# Designing an antibody Fv against a HicB family antitoxin

A leucine set among acidic side chains is the most distinctive residue of this site. It lies on a helix, beside a strand and loop that offer polar side chains and backbone groups. The target is a HicB family antitoxin from a type II toxin-antitoxin system of Methanosarcinaceae, possibly a single domain of the protein.

Target sequence: MVREFTVVIEQDEDGIYVASVPELEGCHTQAETLDELNVRVREAIELYLDVMSEEDNEKHLDFIGIQKVRVGV

Starting Fv: VH: QVQLQESGPGLVKPSETLSLTCTVSGGSGRVAAISWIRQPPGKGLEWIGYIFVGGRIQYNPSLKSRVTISVDTAKNQFSLNLNSVTAADTAVYYCARLTSLEKDGRYSYSGLLVWGQGTPVTVSS VL: DIVMTQSPLSLPVTPGEPASMSCRSSQSLRYIFGNYLLDWYLQKPGQSPQLLIYLASSLVSGVSDRFSGSGSGTNFTLKISRVEAEDVGVYYCMQNRNTPYTFGPGTKVDIK

The structures and outcomes here are all computed, with no measured affinities behind them. Binder residues are marked HC (heavy chain) or LC (light chain), and unmarked residues belong to the target. Numbering runs sequentially along each chain and follows no antibody scheme.

At the start, the heavy chain covers the helix around E43, E46, L47 and D50, with CDR-H3 extending to G26 and H28. CDR-L1 lies against the strand from H28 to Q30. Each round mutates the running best, and its mutations carry forward only if the result ranks higher.

## Round 1: HC F52L + HC G54R

In CDR-H2, HC F52 rests against E43, E46 and L47, while HC G54 grazes E46. The double mutant ranks lower than the start. It has no reliable pose, so contacts cannot show which mutation is responsible.

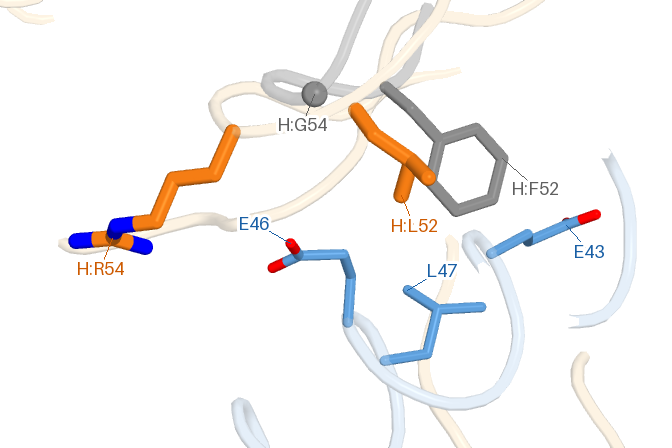
HC F52L + HC G54R near E43, E46 and L47, with old side chains gray, new ones orange and target residues blue. Dashes in these pictures mark polar contacts in a single prediction; the discussion ignores those that don't recur across predictions.

## Round 2: HC S100A + HC S110R

Both serines belong to CDR-H3, where HC S100 lies against L47 and HC S110 just reaches it. The modelled interface improves, and this design becomes the running best.

HC A100 keeps the L47 contact, while HC R110 meets L47 and forms a salt bridge with E43. Nearby, HC S108 gains hydrogen bonds to the backbone of G26 and H28. Alanine plausibly suits the nonpolar leucine and arginine the glutamate, but their contributions cannot be separated.

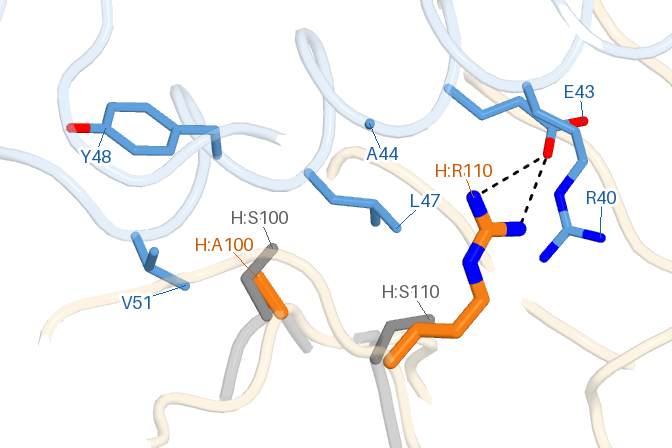
HC S100A + HC S110R with target residues including E43, L47 and V51.

## Round 3: HC F52L

The ring spanning E43, E46 and L47 now becomes leucine with no accompanying mutation. The design ranks far lower and cannot be placed reliably on the target. Leucine is also hydrophobic, so the breadth and flatness of phenylalanine probably matter on this helix surface.

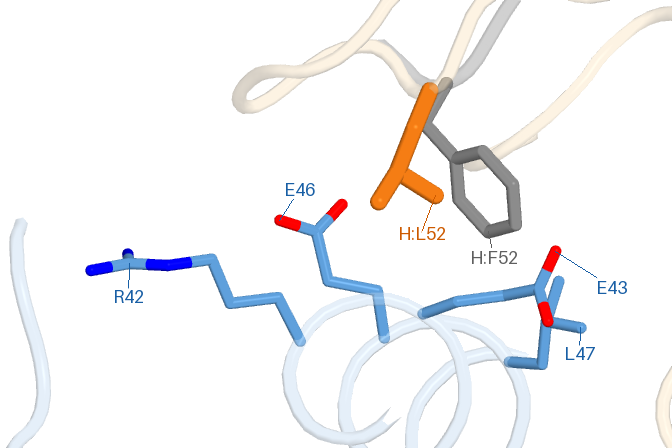
HC F52L beside R42, E43, E46 and L47.

## Round 4: HC A100L + LC L37A

HC A100 touches L47, whereas LC L37 in CDR-L1 has no consistent target contact. The pair is predicted to be neutral and is not kept.

HC L100 reaches Y48 as well as L47, and LC A37 stays out of steady contact. Among other shifts, HC Y50 loses its hydrogen bond to E43, so gains and losses may cancel.

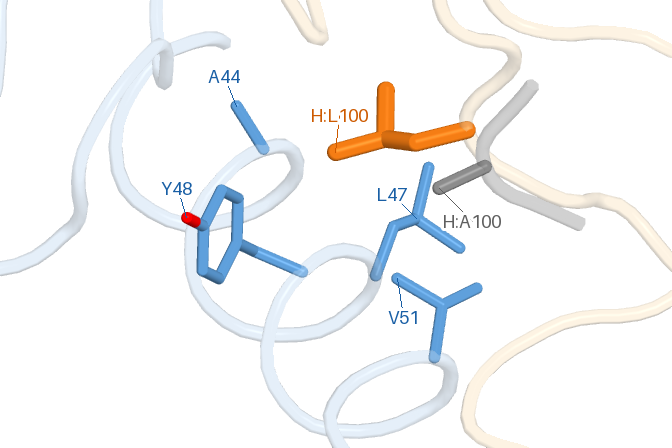
HC A100L among A44, L47, Y48 and V51.

## Round 5: HC R30N + LC Y31H

HC R30 in CDR-H1 brushes D50, and LC Y31 in CDR-L1 hydrogen-bonds to T29 while leaning on Q30. This variant underperforms in silico.

HC N30 remains peripheral. LC H31 still contacts Q30 and hydrogen-bonds to it in place of T29, while HC Y107 loses contact with M52. The shorter ring may lack tyrosine's reach, although neither mutation is tested alone.

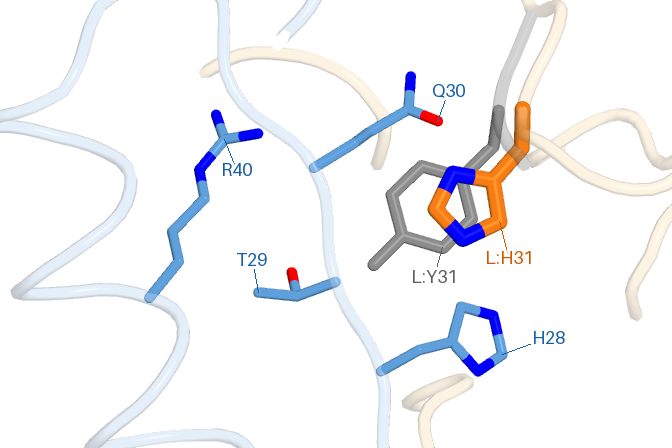
LC Y31H near H28, T29, Q30 and R40.

## Round 6: HC L98F + LC Y31L

HC L98 in CDR-H3 only skims L47, while LC Y31 engages T29 and Q30. With both replaced, the modelled interface deteriorates.

HC F98 settles against L47, but HC F52 loses its E46 contact and HC Y50 its bond to E43. LC L31 keeps Q30 but has no hydroxyl for T29. The missing hydroxyl, crowding by the new ring, or both could be responsible.

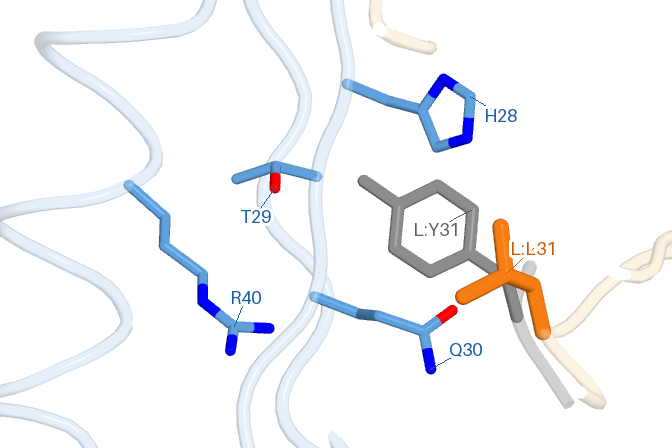
LC Y31L with H28, T29, Q30 and R40.

## Round 7: HC R56S + HC L98I

HC R56 in CDR-H2 begins with salt bridges to E36 and E43, but in the running best it only rests on V39. HC L98 still skims L47. The pair is predicted to be beneficial, and both mutations carry forward.

HC S56 hydrogen-bonds to E43 and HC I98 sits against L47, although HC A32 loses a backbone hydrogen bond to D50. A short polar group and a differently branched hydrophobic one may fit the helix more closely, but either could account for the gain.

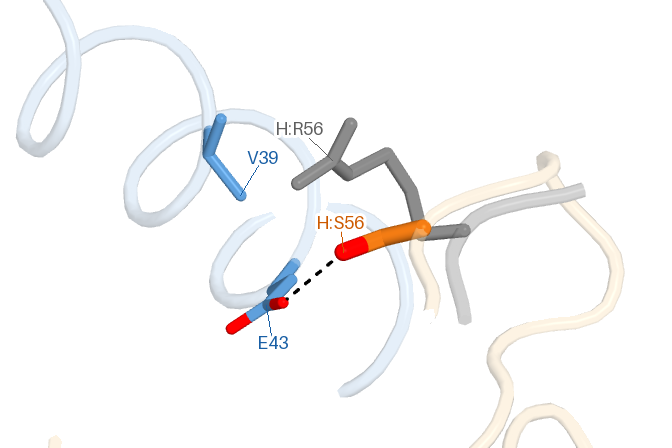
HC R56S beside V39 and E43.

## Round 8: LC Y101L

LC Y101 in CDR-L3 makes glancing contact with R40. The ranking is essentially unchanged, so the running best stands. LC L101 has no steady target contact, and LC R30 gains a backbone hydrogen bond to Q30. The tyrosine appears to contribute little.

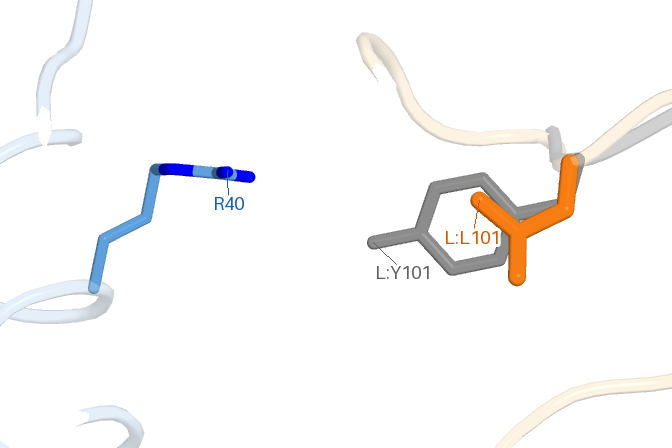
LC Y101L near R40.

## Round 9: HC G54H

HC G54 now hydrogen-bonds to E46 through its backbone. Histidine here is predicted to be deleterious. Its side chain meets E46, but the backbone bond disappears. Glycine may allow a close approach or loop shape that larger residues hinder, which is also consistent with round 1.

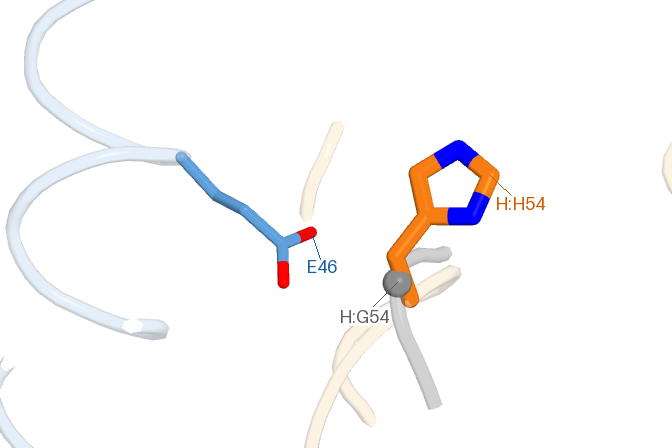
HC G54H next to E46.

## Round 10: HC F52L + HC S108M

HC F52 covers E43, E46 and L47, while HC S108 touches H28 and bonds to the backbone of G26 and H28. The variant ranks far lower, and no dependable pose emerges. Since HC F52L alone causes a large drop in round 3, the methionine's effect cannot be judged.

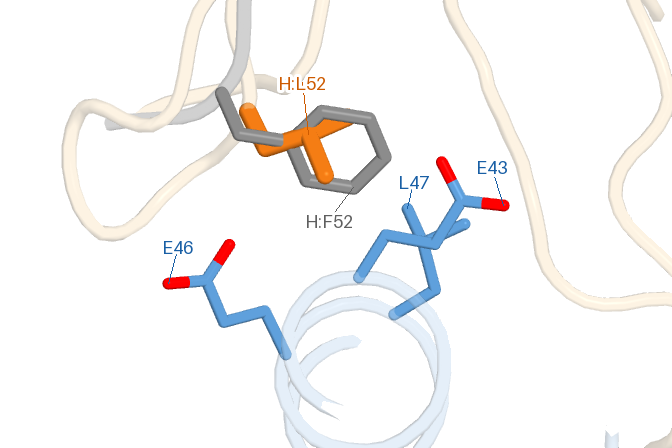
HC F52L with E43, E46 and L47.

## Round 11: HC R106Y + LC F33N

HC R106 in CDR-H3 and LC F33 in CDR-L1 both lie against H28. The mutant ranks about level with the running best and is set aside. HC Y106 contacts G26 as well as H28, whereas LC N33 scarcely reaches H28. One chain may be making up what the other loses.

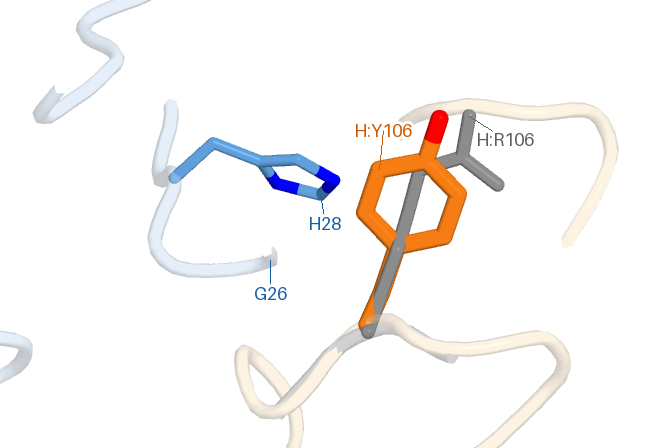
HC R106Y beside G26 and H28.

## Round 12: HC R106S + LC I32T

HC R106 contacts H28. LC I32 nestles against V18, T29 and Q30, with a backbone hydrogen bond to Q30. The predicted effect is neutral, and neither mutation is retained.

HC S106 adds a hydrogen bond to H28, while LC T32 keeps only the Q30 interactions. The new bond may offset the reduced hydrophobic packing.

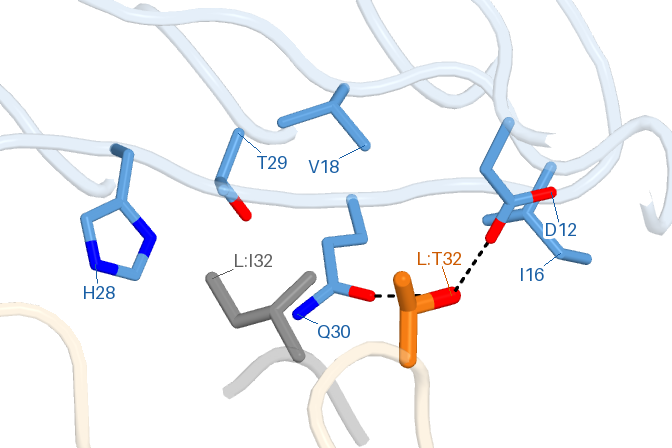
LC I32T with target residues including V18, T29 and Q30.

## Round 13: HC R97H + HC S108Y

In CDR-H3, HC R97 forms a salt bridge with D50, and HC S108 bonds to the backbone of G26 and H28. The design performs about equally in silico, leaving the running best in place.

HC H97 hardly meets D50, and HC Y108 lies against H28 without either hydrogen bond. The contacts do not explain why these losses are tolerated.

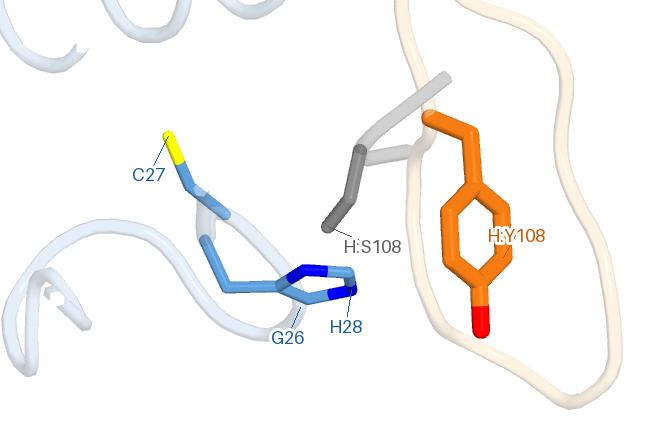
HC S108Y near G26, C27 and H28.

## Round 14: HC R106E

This mutation reverses the charge of a side chain resting on H28. The result outperforms the running best in silico and replaces it.

HC E106 contacts both G26 and H28 and hydrogen-bonds to H28, combining features seen separately with tyrosine and serine. A carboxylate is a natural acceptor for a histidine NH, which likely helps. LC Y31 also gains a bond to the Q30 backbone, although LC I32 loses its bond to Q30 and LC R97 its salt bridge with E32.

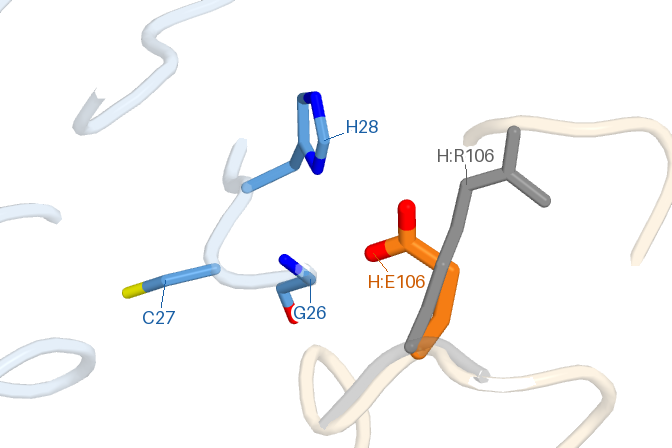
HC R106E beside G26, C27 and H28.

## Round 15: HC G105L + LC Y31N

HC G105 in CDR-H3 lightly touches E25 and G26. LC Y31 now hydrogen-bonds to T29, R40 and the Q30 backbone. The modelled interface deteriorates sharply.

The binder shifts, leaving HC L105 without steady contact and LC N31 only grazing Q30. HC A100 loses L47, while HC K103 gains a salt bridge with the target's D56. Loss of the tyrosine's bonds is a plausible cause, but replacing glycine may also distort CDR-H3.

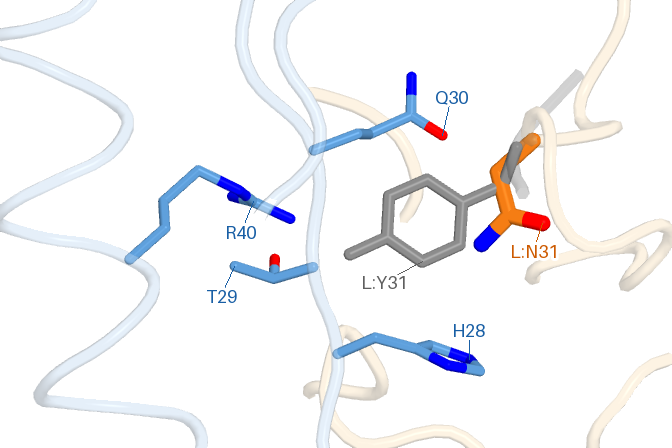
LC Y31N among H28, T29, Q30 and R40.

## Round 16: HC S56K + HC G105V

HC S56 hydrogen-bonds to E43, and HC G105 sits at the edge of E25 and G26. The combination is predicted to be strongly deleterious, with no trustworthy pose to inspect. Both replacements of HC G105 accompany large drops, suggesting that the loop needs glycine, though each comes with a second mutation.

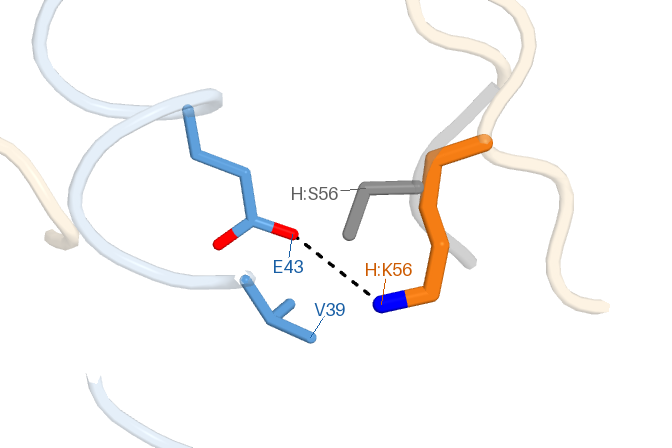
HC S56K near V39 and E43.

## The resulting design

The overall best is the round 14 design, carrying HC R56S + HC L98I + HC S100A + HC R106E + HC S110R. It ranks far higher than the start, and its interface is predicted with confidence.

Final Fv: VH: QVQLQESGPGLVKPSETLSLTCTVSGGSGRVAAISWIRQPPGKGLEWIGYIFVGGSIQYNPSLKSRVTISVDTAKNQFSLNLNSVTAADTAVYYCARITALEKDGEYSYRGLLVWGQGTPVTVSS VL: DIVMTQSPLSLPVTPGEPASMSCRSSQSLRYIFGNYLLDWYLQKPGQSPQLLIYLASSLVSGVSDRFSGSGSGTNFTLKISRVEAEDVGVYYCMQNRNTPYTFGPGTKVDIK

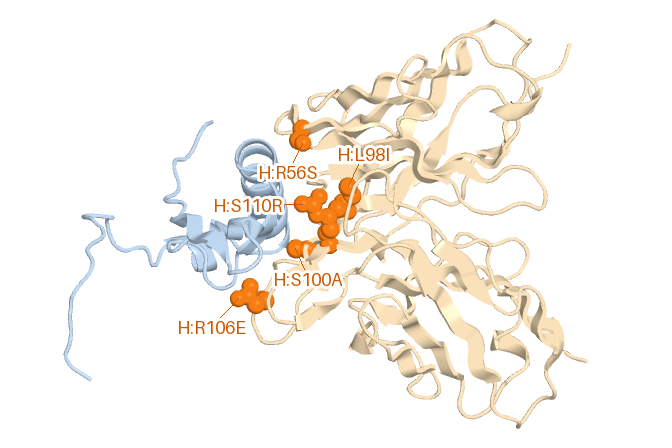
The final complex, with the target pale blue, the binder pale orange and side chains that differ from the start as orange spheres.

## What this target wants from a binder

Along the helix, the predictions favor nonpolar cover for L47 and polar partners for E43. The aromatic HC F52 has the clearest support, with HC I98 and HC A100 adding compact hydrophobic contacts. E43 takes hydrogen bonds from HC Y50 and HC S56 and a salt bridge from HC R110. The four mutations on this face are supported only as pairs.

Along the strand and loop, the predictions favor glutamate at HC 106, facing H28, and tyrosine at LC 31, reaching T29, Q30 and R40. Every design lacking that tyrosine ranks lower, though each carries another mutation.

The models disfavor leucine at HC 52 and bulky replacements for HC G54 and, less certainly, HC G105. Extra contact from a larger side chain is not enough to raise the ranking, particularly when an existing hydrogen bond is lost.